Designing a minibinder for a Bacillaceae C1q domain-containing protein

How does a small helical protein hold on to a surface made mostly of loops, where oily side chains lie beside acidic ones? It has to shield the first kind from water without leaving the second short of polar partners. That is the problem posed by this site on a C1q domain-containing protein from Bacillaceae.

The target's sequence is: MKTFHYKNDPESTFHHKHKKDSKDININVDCGSDRRDRRTPAFRALKTTNQPLAAGQSSKITFEEEQFDIGNIYNAGNSTFVPRESGIYYVSASYTFSPNMNVPYRTRADIVVNGITVQVDNDYWDQLFILNVVNVSAVLQLEAGDLVEIFGQSSTAGTIFSDVEEPGLAFSSNFEAFKVS

The starting binder, 73 residues long, is: RREFSPEFKAGVDDLAARIREKYGDNPSENMSPEEANALLDFVREYAERENLKDIKDPGDLLIFQVIALRRMQ

The predicted pose of the binder on its target:
Amino acid sequence: MKTFHYKNDPESTFHHKHKKDSKDININVDCGSDRRDRRTPAFRALKTTNQPLAAGQSSKITFEEEQFDIGNIYNAGNSTFVPRESGIYYVSASYTFSPNMNVPYRTRADIVVNGITVQVDNDYWDQLFILNVVNVSAVLQLEAGDLVEIFGQSSTAGTIFSDVEEPGLAFSSNFEAFKVS
Amino acid sequence: RREFSPEFKAGVDDLAARIREKYGDNPSENMSPEEANALLDFVREYAERENLKDIKDPGDLLIFQVIALRRMQ
């Protein structure tokens, strides 16, 4: 695609985009623009505790520590993403699962909006000595105040593992989102 | 964010050496589930003997085993 400025008849376009509370970053935005955080709302939360999971049990996954939270859209106390603005969001989460025994198993991750699963991913492992990292993501239309949570489930008992630093081994247990539009 | 102790990290290298000595260079490729869980018992005994504080639940033990097996490669 050509990025031609579409010079967009510069005067006419410029002139009529003068709304003071506009999210428009056009150079014509006035000096008194609204005081909302103009940064894109975004958060990333890390899991800092191991979480036991019984076989077949679907459980809300806790992500206890914000790496960042732009727009105050994540509540670490109850591990819930709560958009402040209606719009389109990219939502992603991953967790590392460690079974209690070397057995074949399946793990599942759900994005849950207001108690309803809206996206699922499943991984099945029939090889031994495998830690499972399952990821789920979606582009979602959300309303301000929606409650977005991540649920995990495994066919075998084990532990949802905390996010750790280990060279050469990326243990990924995190929950993140940002507003697209 | 969780970080493994220096004792755990040193234990990984030592465990990898002990597994290689007892089971050969690539034990995980051909193990039955029964053999794999016997190896996990070997790993458990090692962790108990070395009093590895990082091992707080069965999942930590399996992770320790997996890291050690990867270190052998």
């Amino acid at each position: 695609m050509k990025t031609f400025h579409y010079k967009n008849d510069p005067e006419s376009t410029f002139h009529h985009k003068h709304k003071k509370d506009s999210k428009d970053i056009n150079i014509n935005v006035d000096c008194g623009s609204d005081r909302r955080d103009r940064r894109t709302p975004a958060f990333r939360a890390l899991k800092t505790t191991n979480q036991p999971l019984a076989a077949g049990q679907s459980s809300k996954i806790t992500f206890e520590e914000e790496q960042f939270d732009i727009g105050n859209i994540y509540n670490a106390g109850n591990s819930t993403f709560v958009p402040r603005e209606s719009g389109i969001y990219y939502v992603s989460a991953s967790y590392t699962f460690s079974p209690n025994m070397n057995v074949p198993y399946r793990t599942r991750a759900d994005i849950v909006v207001n108690g309803i699963t809206v996206q699922v991913d499943n991984d099945y492992w029939d090889q031994l000595f495998i830690l499972n990292v399952v990821n789920v993501s979606a582009v979602l239309q959300l309303e301000a105040g929606d409650l977005v949570e991540i649920f995990g489930q495994s066919s075998t008992a084990g532990t949802i593992f905390s996010d750790v630093e280990e060279p050469g081994l990326a243990f990924s247990s995190n929950f993140e989102a940002f507003k697209v539009s | 964010r969780r970080e493994f102790s220096p004792e755990f990290k040193a234990g990984v290298d030592d465990l990898a050496a002990r597994i290689r000595e007892k089971y050969g260079d690539n034990p995980s490729e051909n193990m039955s589930p029964e053999e794999a869980n016997a190896l996990l018992d070997f790993v458990r005994e090692y962790a108990e003997r070395e009093n590895l504080k990082d091992i707080k639940d069965p999942g930590d033990l399996l992770i320790f085993q997996v890291i050690a097996l990867r270190r052998m490669q």

Each trial makes replacements in the best binder so far, called the template, and is compared with it. All structures and outcomes here come from computed models of the interface, not from measurement.

Q: In helix 3, the binder's R70 rests on the target's L169 and hydrogen-bonds to the backbone of neighbouring G168. Does R70M hurt binding?

A: No, predicted binding is essentially unchanged. Methionine keeps the L169 contact without the hydrogen bond, suggesting that this bond adds little. The template stays.

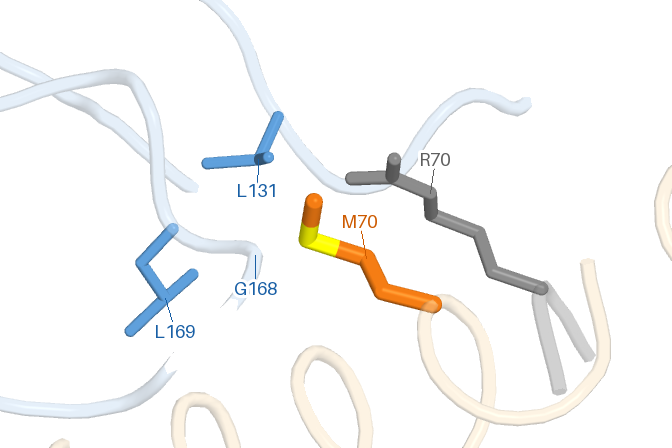
R70M beside target L131, G168 and L169, with the old side chain gray, the new one orange and target residues blue. Dashes in these pictures mark polar contacts in a single prediction; the discussion ignores those that don't recur across predictions.

Q: The binder's loop residues F4 and D57 touch target V164 and hydrogen-bond to target N50, respectively, while P58 in helix 3 grazes target N100. Is F4W/D57Y/P58T harmful or helpful?

A: Very harmful, according to the prediction. The variant cannot be placed reliably, so its contacts are unknown. Losing the N50 bond is one possible cause, but no single replacement can be blamed.

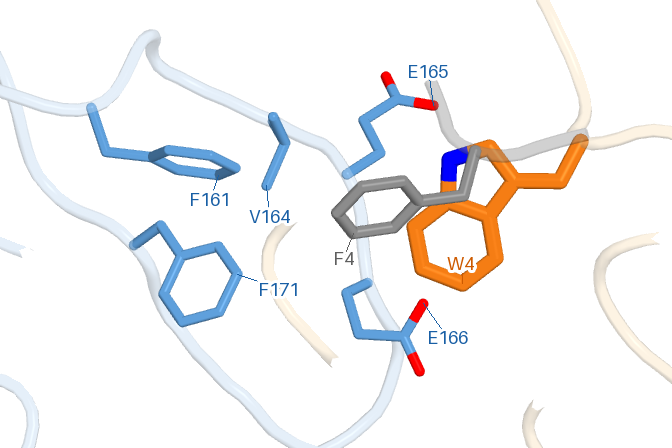
F4W, overlaid on the template's pose, with target F161, V164, E165, E166 and F171.

Q: Return to the binder's R70, which meets target G168 and L169. Is this binder improved by R70K?

A: It appears not; predicted binding hardly moves. Lysine also lies against L169 and drops the backbone bond. Since neutral methionine does about as well, positive charge seems optional here.

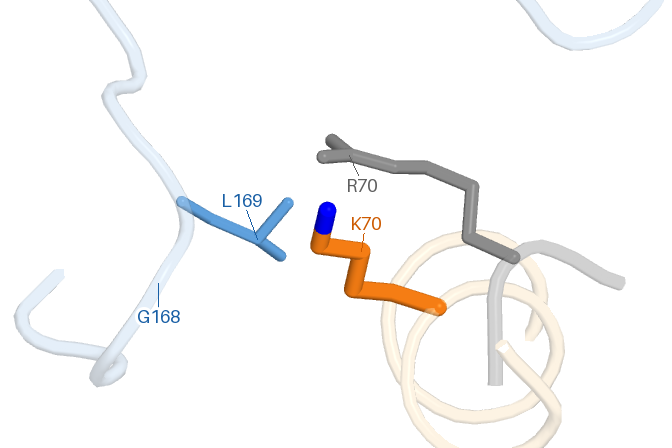
R70K beside target G168 and L169.

Q: The binder's P33, in helix 2, brushes target N102 and L128, and its I67, in helix 3, sits against target E166 and L169. Could P33T/I67K cost the binder some of its grip?

A: Yes, the predicted grip loosens, and no dependable pose emerges. Lysine may sacrifice useful nonpolar packing despite the nearby acid, though its effect cannot be separated from the threonine's.

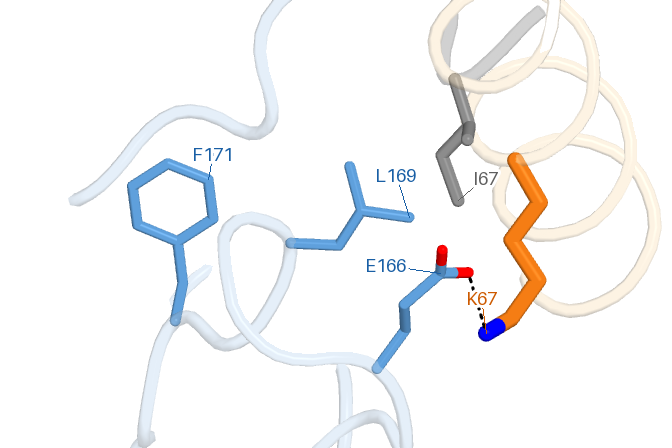
I67K with target E166, L169 and F171.

Q: Along helix 3, the binder's Q65 touches target F129 and its V66 touches target L131. Is the Q65R/V66A variant going to bind worse?

A: No, about equally in the model. Arginine still meets F129, and alanine touches target L131 and F161. Hydrogen bonds to target N102 disappear from binder A36 and N37 while one appears from binder M31, so gains and losses may cancel. Neither replacement is kept.

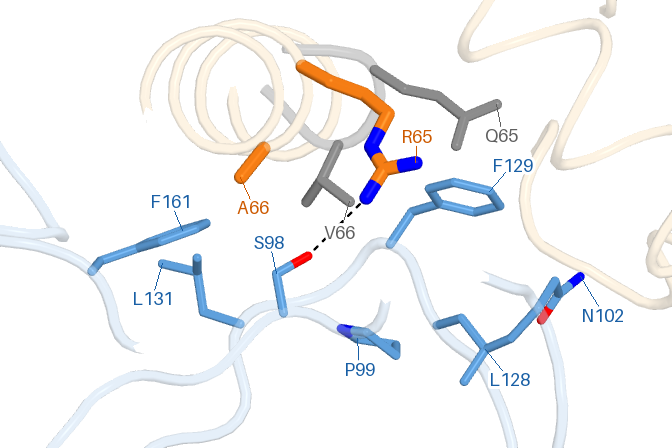
Q65R/V66A among target S98, P99, N102, L128, F129, L131 and F161.

Q: The binder's R71, late in helix 3, forms a salt bridge with target E166. True or false: R71Y makes this a weaker binder.

A: True, it is predicted to be weaker, with an uncertain position on the target. Tyrosine has no positive charge to offer the glutamate, so this lone replacement suggests that the salt bridge matters.

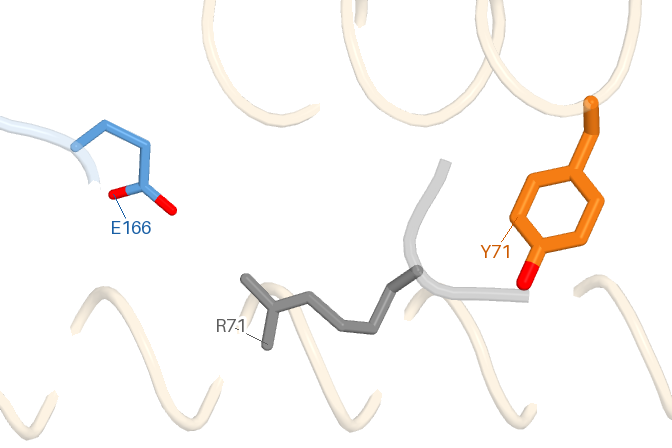
R71Y, overlaid on the template's pose, with target E166.

Q: The binder's F4, D57 and P58 still face target V164, N50 and N100, respectively. Does F4A/D57P/P58Y hurt binding?

A: Yes, it hurts predicted binding badly, leaving no trustworthy pose. Alanine removes the aromatic ring and proline cannot reproduce aspartate's side-chain hydrogen bond. Both sets of replacements at this trio fare poorly, so at least one original residue probably matters.

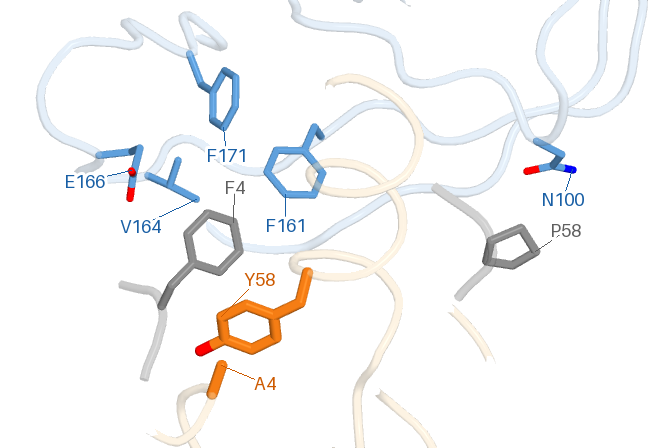
F4A/P58Y, overlaid on the template's pose, with target N100, F161, V164, E166 and F171.

Q: In helix 2, the binder's A36 nestles against target N102 and F129, bonding to N102 through backbone, while its R71 pairs with target E166. Is A36T/R71F harmful or helpful?

A: Harmful, the model indicates, and the new contacts are unclear. Losing arginine's charge could be enough, as with R71Y, so this says little about threonine.

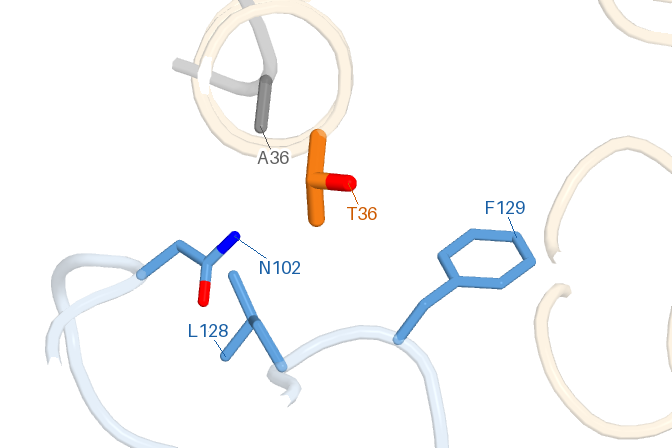
A36T with target N102, L128 and F129.

Q: The binder's L39, in helix 2, leans on target F129, and its L62, in helix 3, only skims target S98 and P99. Is this binder improved by L39F/L62Q?

A: It appears not; computed binding is much the same, and the template stands. Phenylalanine keeps the F129 contact. Glutamine hydrogen-bonds to the target's T159 and P99 backbone and touches its F161, while binder A36 loses its bond to target N102. New hydrogen bonds may merely repay the cost of taking polar groups out of water.

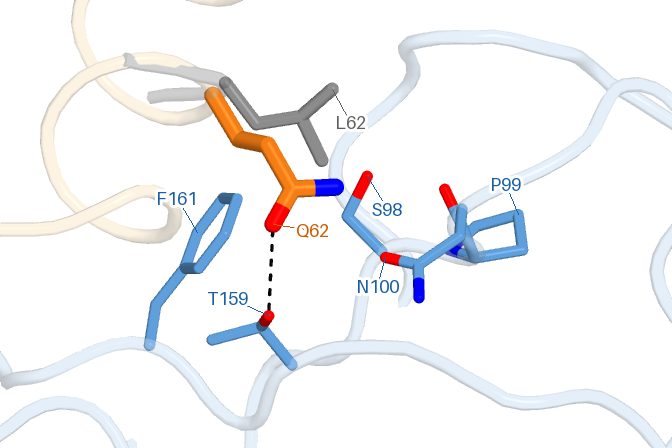
L62Q, with the template overlaid on the new pose, among target S98, P99, N100, T159 and F161.

Q: In the opening loop, the binder's R1 lies along target D163, V164 and E165, with a salt bridge to D163 and a hydrogen bond to V164's backbone. Its E3 sits near the likewise negative E165. Could R1Y/E3K cost the binder some grip?

A: No, the predicted grip tightens, and this becomes the template. Tyrosine covers the same stretch plus target F171, binder K3 rests on E165, and binder K9 gains a salt bridge to it. Relieved repulsion and aromatic packing plausibly outweigh the loss of R1's polar links and of hydrogen bonds to target N102, though neither replacement is tested alone.

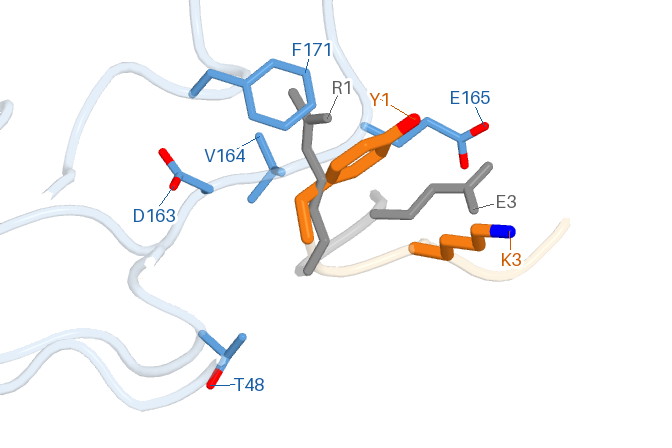
R1Y/E3K with target T48, D163, V164, E165 and F171.

Q: In this template, the binder's P33 makes only glancing contact with target N102. Is the P33Y variant going to bind worse?

A: No, it is predicted to bind better, and P33Y is carried forward. Tyrosine spreads over target N102, V103, P104 and L128 and hydrogen-bonds to the backbone of target D126. Binder A36 and N37 regain their bonds to N102. The ring probably fills space that proline leaves open, with its hydroxyl securing the far end.

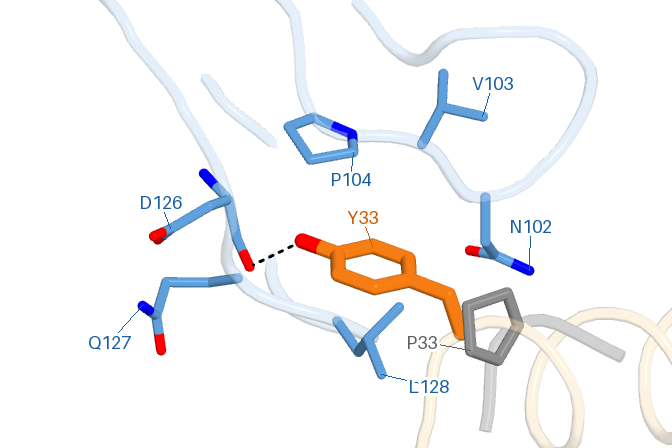
P33Y with target N102, V103, P104, D126, Q127 and L128.

Q: The binder's K3 touches target E165, its N37 in helix 2 touches target M101 and hydrogen-bonds to target N102, and its D57 bonds to target N50. True or false: K3Y/N37W/D57S makes this a weaker binder.

A: True, it becomes far weaker in the prediction, with no settled pose. Lost charge, a bulky ring in place of an amide and a shorter reach toward N50 could each contribute.

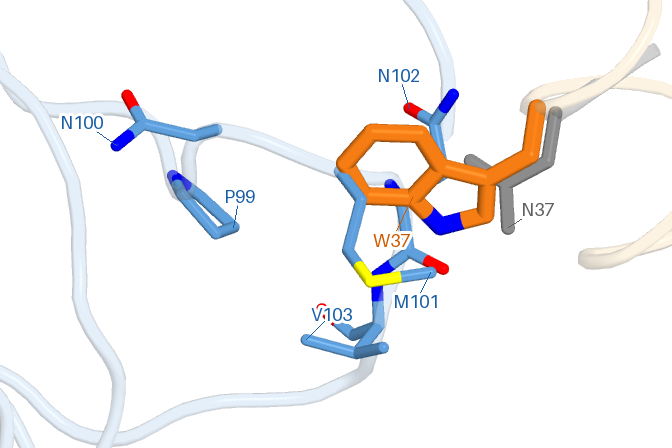
N37W, overlaid on the template's pose, with target P99, N100, M101, N102 and V103.

Q: The binder's loop residue S32 grazes target L128, while in helix 3 its I67 meets target E166 and its L69 meets target F129. Does S32Y/I67R/L69Y hurt binding?

A: Yes, predicted binding suffers greatly. Binder Y32 finds no lasting partner and Y69 stays on F129. Binder R67 touches target L169 and forms a salt bridge with E166, but binder R71 loses its own, and binder R2 and A36 slip off target V164 and F129. The helix 3 arginines may compete for one acid, although the contacts do not fully explain so large a drop.

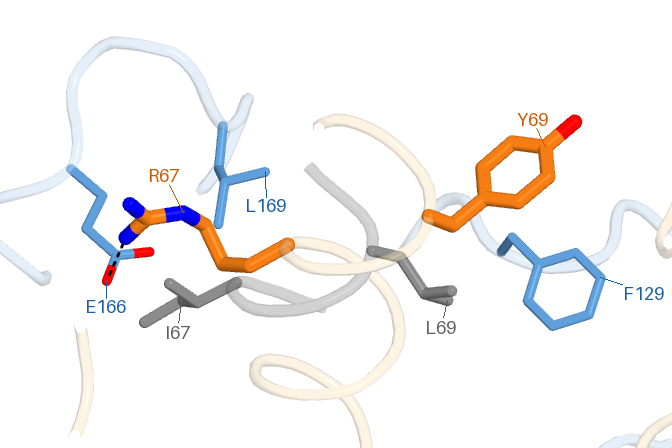
I67R/L69Y with target F129, E166 and L169.

Q: The binder's K3 rests on target E165, its L69 rests on target F129, and its R70 bonds to the backbone of target G168. Is K3R/L69I/R70H harmful or helpful?

A: Helpful, by the prediction, and all three enter the template. Arginine forms a salt bridge with E165, isoleucine keeps the F129 contact, and histidine bonds to the target's P167 backbone while lying against its G168 and L169. Better charge pairing or a closer fit to this loop may be responsible, but the credit cannot be divided.

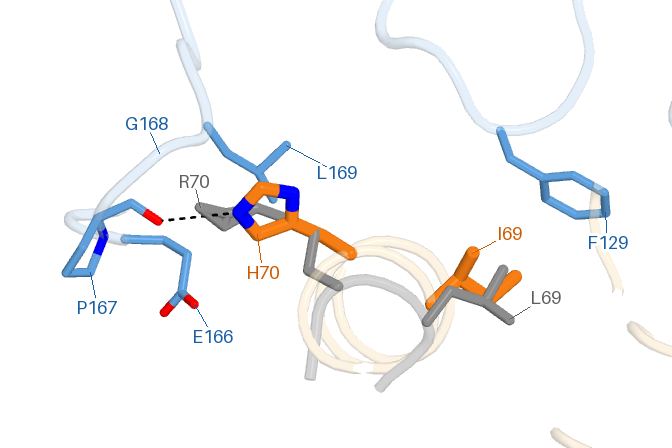
L69I/R70H with target F129, E166, P167, G168 and L169.

Q: The binder's A36 now sits among target N102, L128 and F129. Is this binder improved by A36K?

A: It appears not; predicted binding worsens. Lysine keeps those neighbours and adds a backbone hydrogen bond to N102, but binder Y33 loses touch with L128. The longer side chain probably crowds the tyrosine.

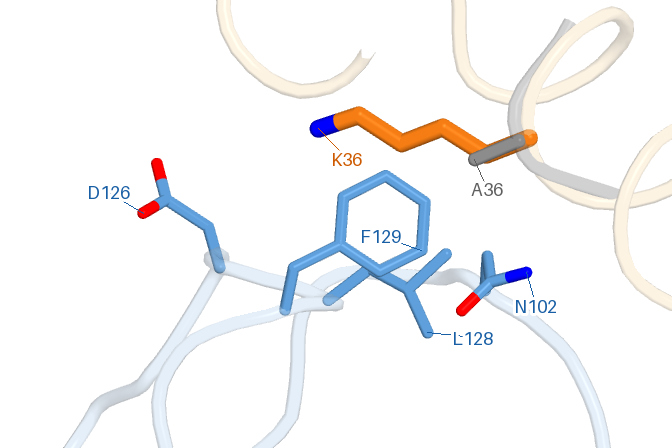
A36K with target N102, D126, L128 and F129.

Q: The binder's Y33 spans the target loops around P104 and L128, its I69 touches target F129, and its R71 pairs with target E166. Could Y33E/I69V/R71M cost the binder some grip?

A: Yes, the modelled grip loosens sharply, and the pose is unresolved. Earlier single replacements support both the tyrosine and the arginine, so removing them together is a likely cause.

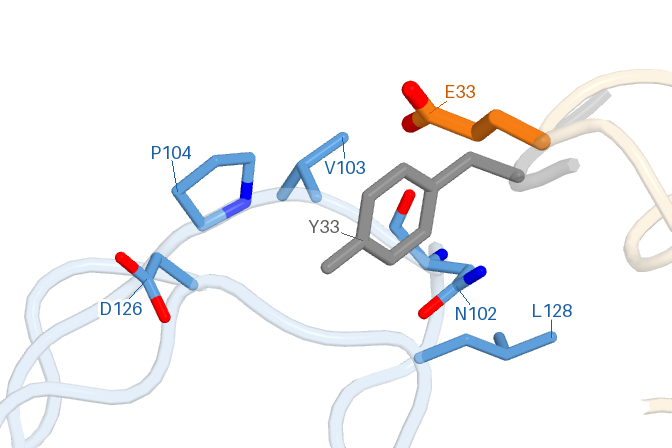
Y33E with target N102, V103, P104, D126 and L128.

Q: The binder's D57 hydrogen-bonds to target N50, and its I69 lies against target F129. Is the D57L/I69D variant going to bind worse?

A: Yes, far worse in the model, with no reliable placement. Leucine's side chain cannot hydrogen-bond, and aspartate is a poor partner for an oily ring, so either mismatch could be responsible.

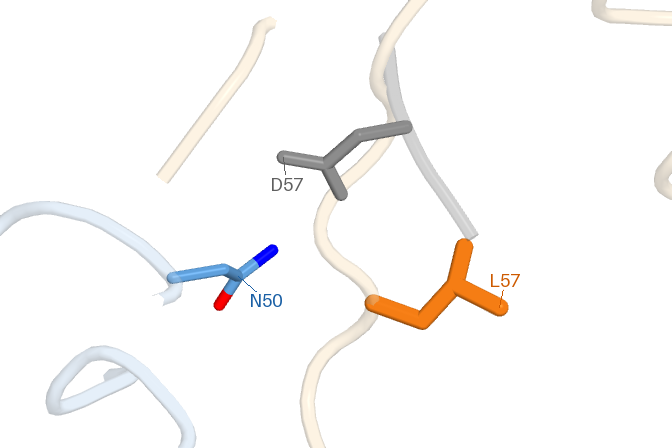
D57L, overlaid on the template's pose, with target N50.

The best design overall carries R1Y/E3R/P33Y/L69I/R70H relative to the start. It is predicted to bind far better, and its interface is modelled with confidence.

Its sequence is: YRRFSPEFKAGVDDLAARIREKYGDNPSENMSYEEANALLDFVREYAERENLKDIKDPGDLLIFQVIAIHRMQ

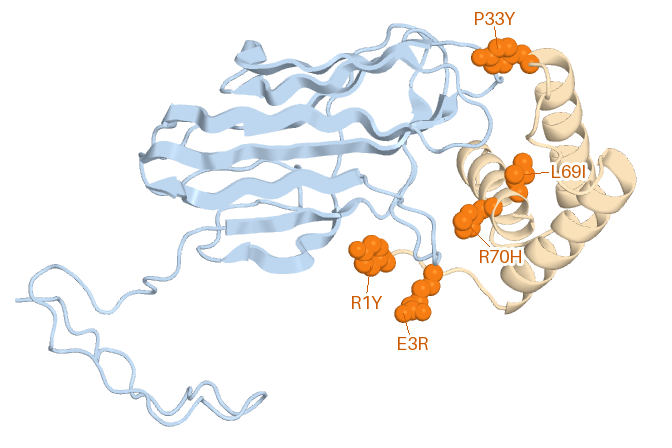
The whole final complex, with the target pale blue, the binder pale orange and side chains that differ from the start as orange spheres.

What, then, does this target want? Along its acidic loop, the predictions favor positive binder side chains at position 3, facing target E165, and position 71, facing target E166. Aromatic residues at binder positions 1 and 4 and isoleucines at 63 and 67 supply the surrounding packing. Binder position 70 is tolerant, with histidine in the best design.

Across the site, the predictions favor tyrosine at binder position 33, a small residue at 36, and nonpolar side chains at 31, 39 and 69 around target F129. They also support keeping binder N37 and D57 as hydrogen-bond partners for target N102 and N50, although these, like F4 and I67, are only ever replaced alongside other residues. They argue against an uncharged residue at binder position 71 or a long one at 36 and, less directly, against an acid at 3, 33 or 69 or a positive charge at 67.